Designing a minibinder against a bacterial thioesterase domain-containing protein

An exposed β-strand poses a double chemical problem: its backbone needs hydrogen-bond partners in the right register, while its side chains, alternately polar and hydrophobic, need different kinds of neighbors. The target here, a bacterial thioesterase domain-containing protein, offers such a strand beside a helix and a polar loop.

Target sequence: MPVHQTTIVPRFGELDPYNHVNHAAYIAYFEAARCVALDDIDMSLSDLSDRGLQIVVTKLEVKFREPATARDELVVETYVHEMKRVSSTWKQQILRKSDKQTLVEAELILGVCDSGGRPTRPPADLNETLSRLSTDDS

Starting binder, 66 residues: SRYSFTPRIPLDRFERRGLRVEFFREGDRYVLEIYDADGNLIARASGPFDDEAEARRYLFSMLDLF

Predicted complex (target, then binder):
Amino acid sequence: MPVHQTTIVPRFGELDPYNHVNHAAYIAYFEAARCVALDDIDMSLSDLSDRGLQIVVTKLEVKFREPATARDELVVETYVHEMKRVSSTWKQQILRKSDKQTLVEAELILGVCDSGGRPTRPPADLNETLSRLSTDDS
Amino acid sequence: SRYSFTPRIPLDRFERRGLRVEFFREGDRYVLEIYDADGNLIARASGPFDDEAEARRYLFSMLDLF
């Protein structure tokens, strides 16, 4: 329950010639899930942009375990693992809904930039709001 | 967590659109790493694939994101 979940069903255009979800689609699924998670905590990318702030991915690690097929329903889980002074570490995974098997794992380092693209320190209210996506709240 | 040593077996290295790309095998996994011009690791993708050709087919599609 504390882990944010987004359900995704692959579309035909997202399959490679081997009838597996192509690897670029998984990245799009992860991004969509982060957007939904931010919306759900009332910190949308649009709200941040209105404040002159942008969330940027500064590092991406993806571990593929098992491919998804067109018949799979997918759950993207998202949580903030660690918050540092100038960055946050996010973890995401894609599960096959039918058996809860982990298909793909991701770890991301996110930072904040101003409107000119310069790195900036996250404001205190952003870090407080992001803590709602942490798994350590009980 | 990482063990103290797992050898990297290099398979390919090249530059693309100002980025450095390294492709190698590490244990049972094939790994693609992408570095920016300053030498920072900006992306890493890995997976257990049946062979190098499969690994290239799946991992190198990530290059289109950059």
């Amino acid at each position: 329950m504390p882990v944010h979940q987004t359900t995704i069903v692959p579309r035909f255009g997202e399959l490679d010639p081997y009838n597996h979800v192509n690897h670029a689609a998984y990245i799009a699924y992860f991004e969509a899930a982060r957007c939904v998670a931010l919306d759900d905590i009332d910190m949308s990318l649009s709200d941040l942009s209105d404040r002159g702030l942008q969330i940027v991915v500064t590092k991406l690690e993806v571990k593929f375990r098992e491919p998804a097929t067109a018949r799979d329903e997918l759950v993207v889980e998202t949580y903030v693992h660690e918050m540092k002074r100038v960055s946050s570490t996010w973890k995401q995974q894609i599960l096959r809904k039918s058996d809860k098997q982990t298909l793909v794992e991701a770890e991301l380092i996110l930072g904040v930039c101003d409107s000119g693209g310069r790195p900036t320190r996250p404001p205190a209210d952003l870090n407080e709001t992001l803590s709602r996506l942490s798994t350590d709240d009980s | 967590s990482r063990y103290s040593f797992t050898p990297r077996i290099p398979l390919d290295r090249f530059e693309r659109r100002g980025l450095r790309v390294e492709f190698f095998r590490e244990g049972d996994r094939y790994v693609l790493e992408i570095y920016d011009a300053d030498g920072n690791l900006i992306a890493r993708a890995s997976g257990p694939f049946d062979d190098e050709a499969e690994a290239r087919r799946y991992l190198f599609s990530m290059l289109d994101l950059f």

All structures and outcomes below are computed, and none comes from a laboratory measurement. At the start, the binder's fourth strand pairs with target L60, V62 and F64, while the binder's helix reaches target D16, H23 and I27. Each mutant is made from the running best and compared with it, and every substitution is in the binder.

1. I42, on the binder's fourth strand, makes a backbone hydrogen bond with target L60. In your opinion, does I42Y push predicted affinity up or down? Result: Neither, it seems, and the starting design stays. The tyrosine keeps the bond and adds contact with target T58. The pairing runs through the backbone, which probably explains the tolerance.

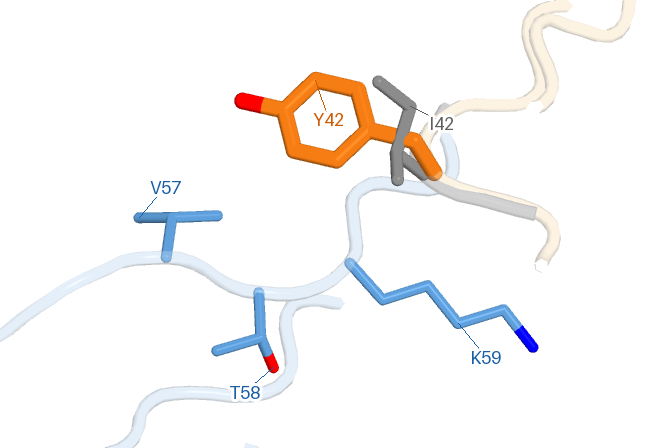
I42Y near target V57, T58 and K59, with the old side chain gray, the new one orange and target residues blue. Each close-up shows one of several predicted models, with close polar atoms joined by dashes; a bond that most other predictions lack is treated as absent in the text.

2. Y58, in the binder's helix, rests against target D16 and H23. Is predicted binding impaired by Y58K? Result: Not at all; it is enhanced, and this mutant becomes the running best. Lysine keeps only the H23 contact, while binder F49, M62 and L65 gain contacts with target H23, F64 and A24, respectively. A flexible, positive side chain may suit this polar, acid-bearing patch better than a ring, letting its neighbors settle.

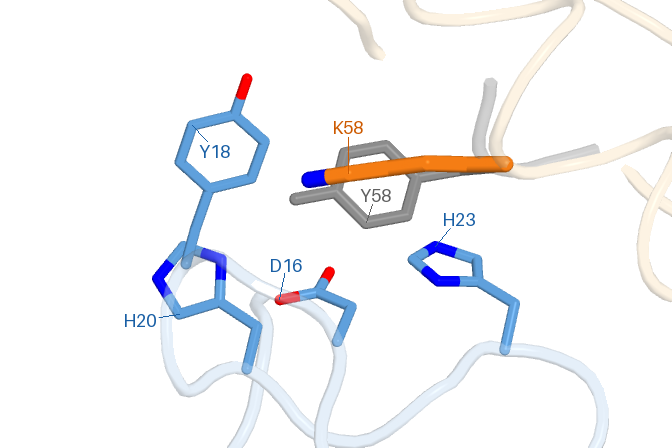
Y58K with target D16, Y18, H20 and H23.

3. L65, near the end of the binder's helix, touches target A24 and I27. Would L65F count as affinity-maturing in the model? Result: No, predicted affinity stays about flat, and leucine remains. Phenylalanine touches the same two residues, so its extra nonpolar bulk appears to add nothing useful.

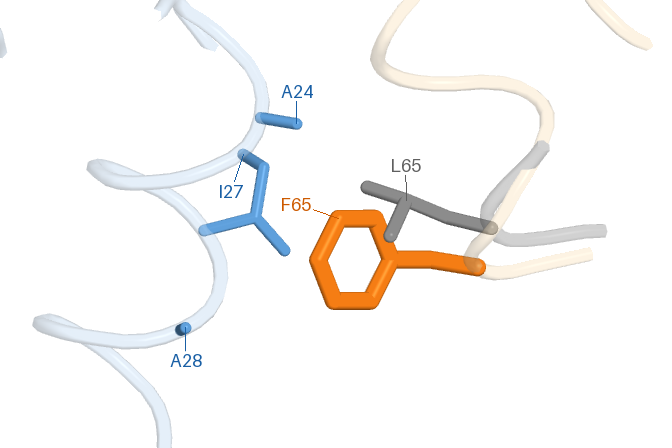
L65F with target A24, I27 and A28.

4. In the running best, the helix residue M62 lies against target I27 and F64. Which way does M62L move computed affinity? Result: Up, and the substitution is carried forward. Leucine meets target H23, A24 and F64. Its compact, branched shape may fit between the target's helix and strand better than the more mobile methionine.

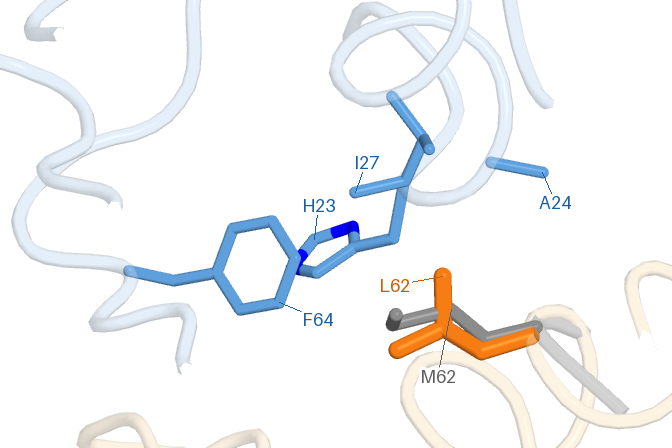
M62L with target H23, A24, I27 and F64.

5. Binder K58 leans on target H23. Does K58R impair modelled binding? Result: No, it is roughly preserved, and lysine stays. Arginine keeps H23 and adds a salt bridge to target D16 and a hydrogen bond to H20. The cost of shedding water and fixing a long side chain in place may offset these bonds.

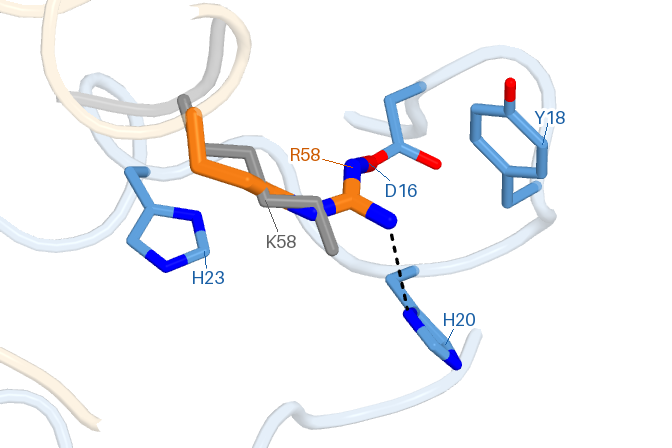
K58R with target D16, Y18, H20 and H23.

6. G47, at the end of the binder's fourth strand, only grazes target F64. Would G47A be expected to mature affinity? Result: No, it erodes predicted affinity, and glycine stays. The new methyl group does contact F64, but it may crowd the pairing, or the backbone here may need glycine's freedom.

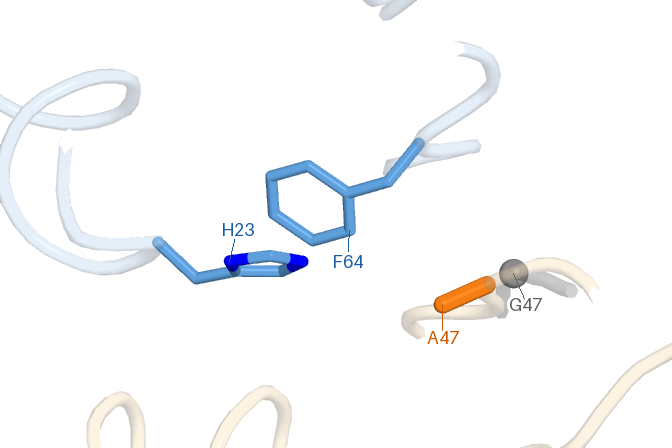
G47A with target H23 and F64.

7. D64, near the end of the binder's helix, has no lasting contact with the target. Does D64P raise or lower predicted affinity? Result: It raises it, and this mutant becomes the running best. Proline makes no steady contact either, so the contacts do not explain the gain. An effect on the shape of the helix end is possible.

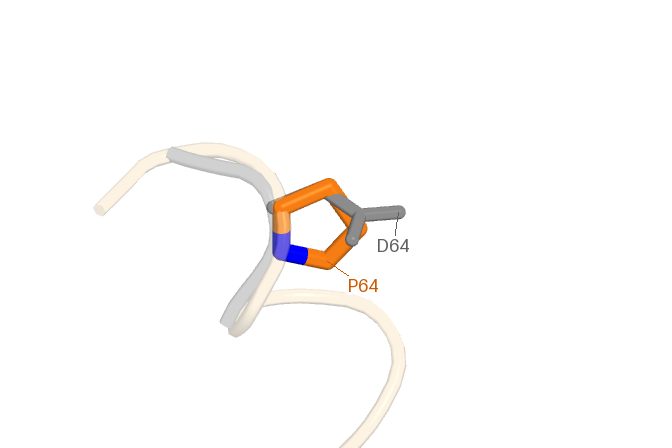
D64P, with no target residue close enough to be drawn.

8. L41, in the loop before the binder's fourth strand, lies along target K59. Is computed binding impaired by L41Y? Result: Yes, severely, and leucine stays. Tyrosine touches K59 and E61 and hydrogen-bonds to E61, while binder R44 loses its salt bridge to that glutamate. Binder R29 also comes close to the like-charged target K63, although binder K58 gains a salt bridge to D16. The tyrosine may be displacing a better partner for E61.

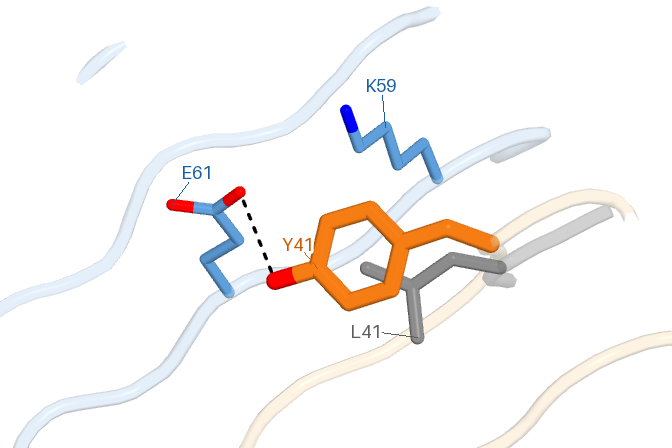
L41Y with target K59 and E61.

9. Binder G47 still makes only glancing contact with target F64, but the running best now carries P64. Is G47A predicted to mature affinity in this setting? Result: No, it erodes it again, and glycine stays. Alanine contacts F64, binder R57 hydrogen-bonds to target Y18, and binder R29 presses against the like-charged target K63. Two losses suggest that the position itself favors glycine.

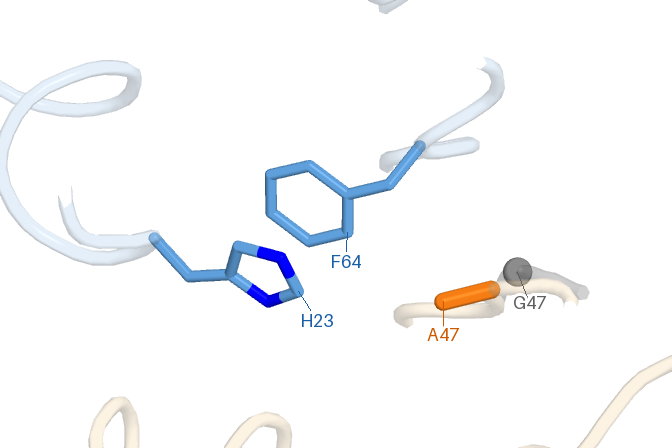
G47A with target H23 and F64.

10. Binder L62 sits among target H23, A24 and F64. Would you expect L62F to send affinity up or down? Result: Down, in the prediction, so leucine is kept. Phenylalanine gives up those partners for target I27, L60 and V62. With methionine also less favored here, fit seems to matter more than hydrophobic bulk.

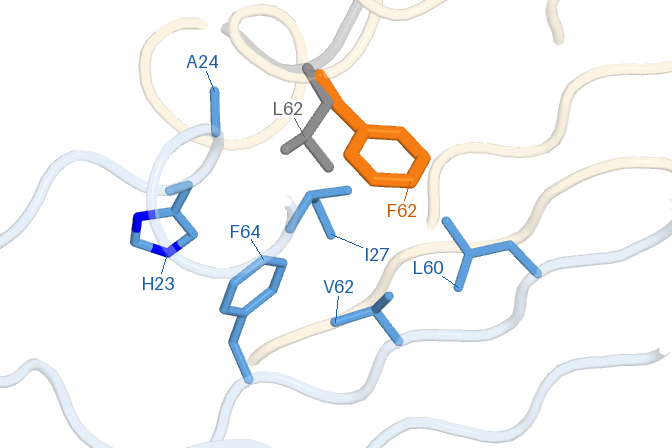
L62F with target H23, A24, I27, L60, V62 and F64.

11. Binder L65 still covers target A24 and I27. Does L65Y impair predicted binding? Result: Yes, and leucine stays. Tyrosine retains I27 but loses A24. Phenylalanine is tolerated here, though in an earlier background, so the hydroxyl is the likelier difficulty on this nonpolar patch.

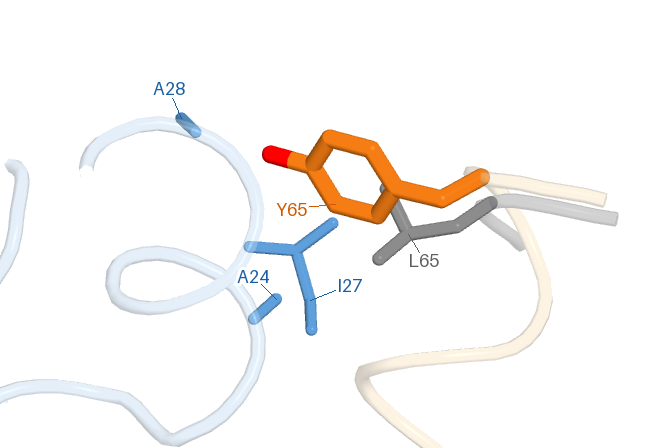
L65Y with target A24, I27 and A28.

12. A43, on the binder's fourth strand, scarcely reaches target L60. Would A43L be an affinity-maturing change in the model? Result: Yes, it matures predicted affinity and is carried forward. Leucine makes a firm contact with L60, probably covering hydrophobic surface that alanine is too short to bury.

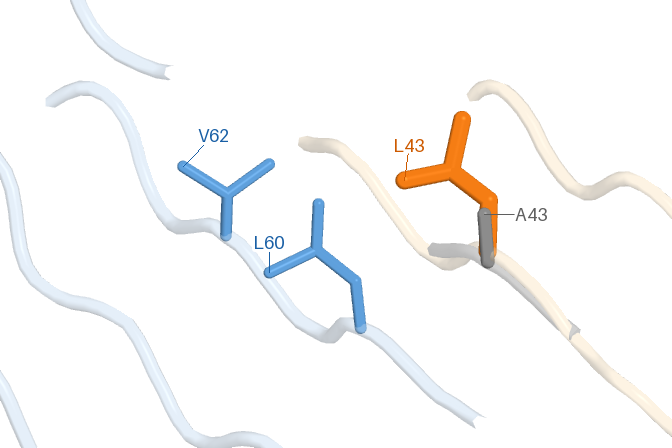
A43L with target L60 and V62.

13. Binder R44 makes backbone hydrogen bonds with target L60 and V62, and its side chain lies against E61 in a salt bridge. Does R44L push computed affinity up or down? Result: Down, and arginine stays. Leucine keeps the backbone bonds and still touches E61, but cannot pair with its charge. That points to the salt bridge as the important loss, in keeping with L41Y.

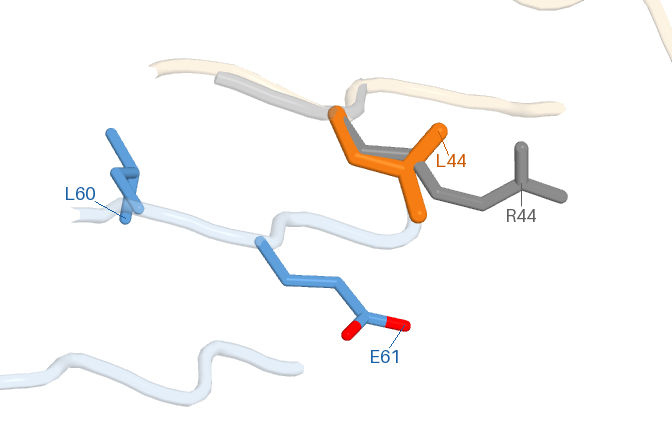
R44L with target L60 and E61.

14. A45, midway along the same binder strand, brushes target V62 and F64. Is modelled binding impaired by A45M? Result: Yes, greatly, and alanine stays. Methionine contacts target I27, V62 and F64, binder F66 meets target L60, and binder R29 nears the like-charged K63. Despite the added contacts, the long side chain probably overfills the center of the interface and shifts its surroundings.

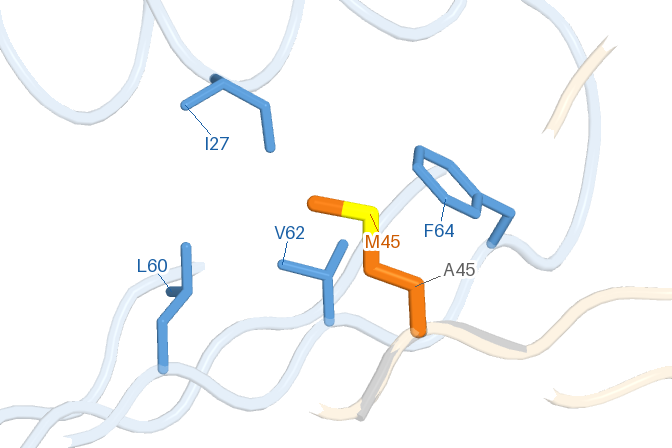
A45M with target I27, L60, V62 and F64.

15. P48, in the loop after the binder's fourth strand, now only skims target F64 and R65. Would P48E mature predicted affinity? Result: No, it stays about level, and proline remains. Glutamate skims F64 and forms no salt bridge with R65, so the added charge seems to go unused.

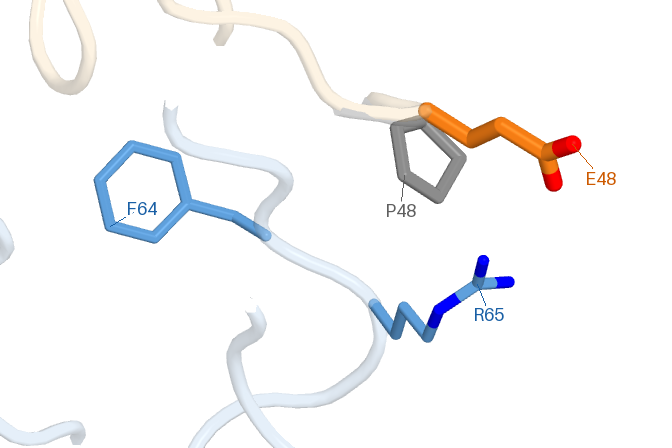
P48E with target F64 and R65.

16. F49, in that same binder loop, rests on target H23. In which direction does F49Y take computed affinity? Result: Up, and this mutant becomes the running best. Tyrosine keeps the contact and adds a hydrogen bond to H23. Elsewhere, binder K58 gains target Y18 and binder L62 loses A24. The hydroxyl probably helps because it finds a polar partner without sacrificing the ring's packing.

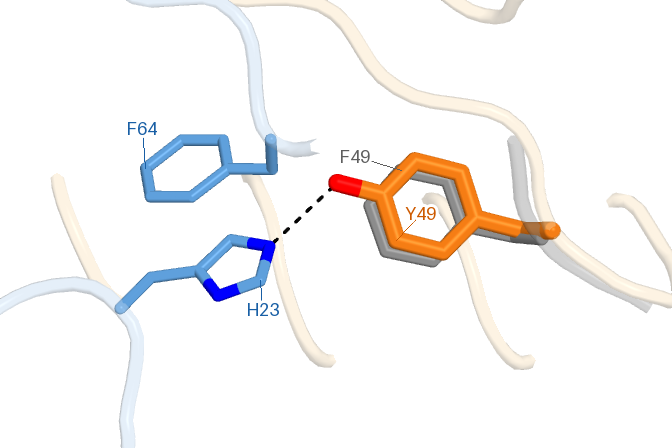
F49Y with target H23 and F64.

17. R2, in the binder's N-terminal loop, makes no consistent target contact. Does R2N impair predicted binding? Result: No, it is about the same, and arginine stays. Asparagine also makes no steady contact, as expected for a position away from the interface.

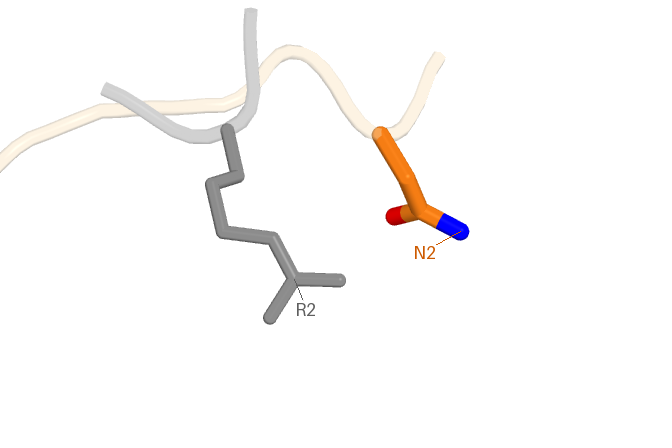
R2N, with the old binder laid onto the new pose and no target residue close enough to be drawn.

18. R29, on the binder's third strand, lightly touches target K63 and F64. Would R29F be considered affinity-maturing in the model? Result: No, predicted affinity stays roughly flat, and arginine remains. Phenylalanine lies against K63, while binder K58 loses target Y18 and binder L62 loses I27. Any benefit from removing a positive charge near K63 may be offset by those losses.

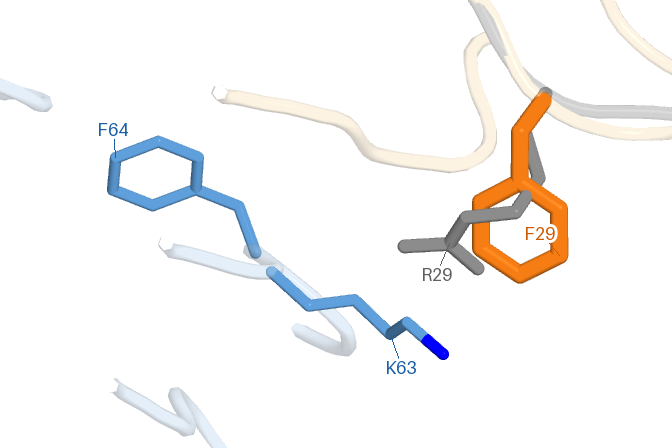
R29F with target K63 and F64.

The overall best is the mutant from trial 16, which carries A43L, F49Y, Y58K, M62L and D64P. It is predicted to bind far better than the starting design, and its interface is modelled with confidence.

Final sequence: SRYSFTPRIPLDRFERRGLRVEFFREGDRYVLEIYDADGNLILRASGPYDDEAEARRKLFSLLPLF

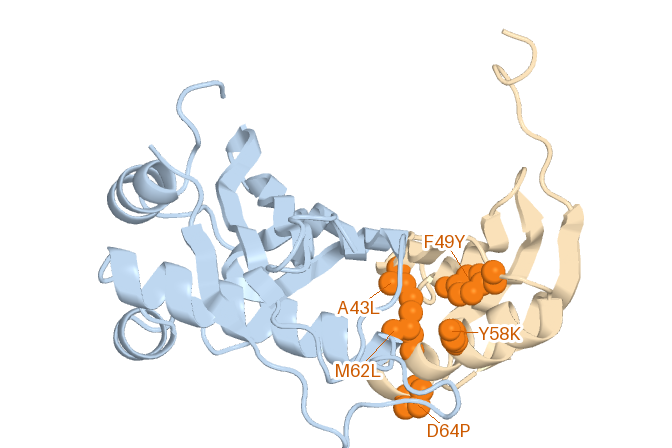
The whole final complex, with the target pale blue, the binder pale orange and the side chains that differ from the start as orange spheres.

The predictions favor a binder that pairs its backbone, through positions 42, 44 and 46, with target L60, V62 and F64. On the strand's charged side, they favor arginine at binder 44 for target E61 and leucine at 41 along K59. On its hydrophobic side, size depends on position: leucine at binder 43 to reach target L60, but alanine at 45 and glycine at 47.

In the binder's helix, L59, L62 and L65 supply nonpolar cover for target F64, I27 and A24. Around target Y18, H20 and H23, the models prefer tyrosine at binder 49 and a flexible positive side chain at 58, with binder E54 and R57 also resting against Y18. Proline at binder 64 is favored for reasons the contacts do not reveal.

The predictions advise against added bulk at binder 45, 47 and 62, tyrosine at 41 or 65, and changes that cost the salt bridge to target E61. They reward a side chain that fits its place more reliably than one that simply makes more contacts.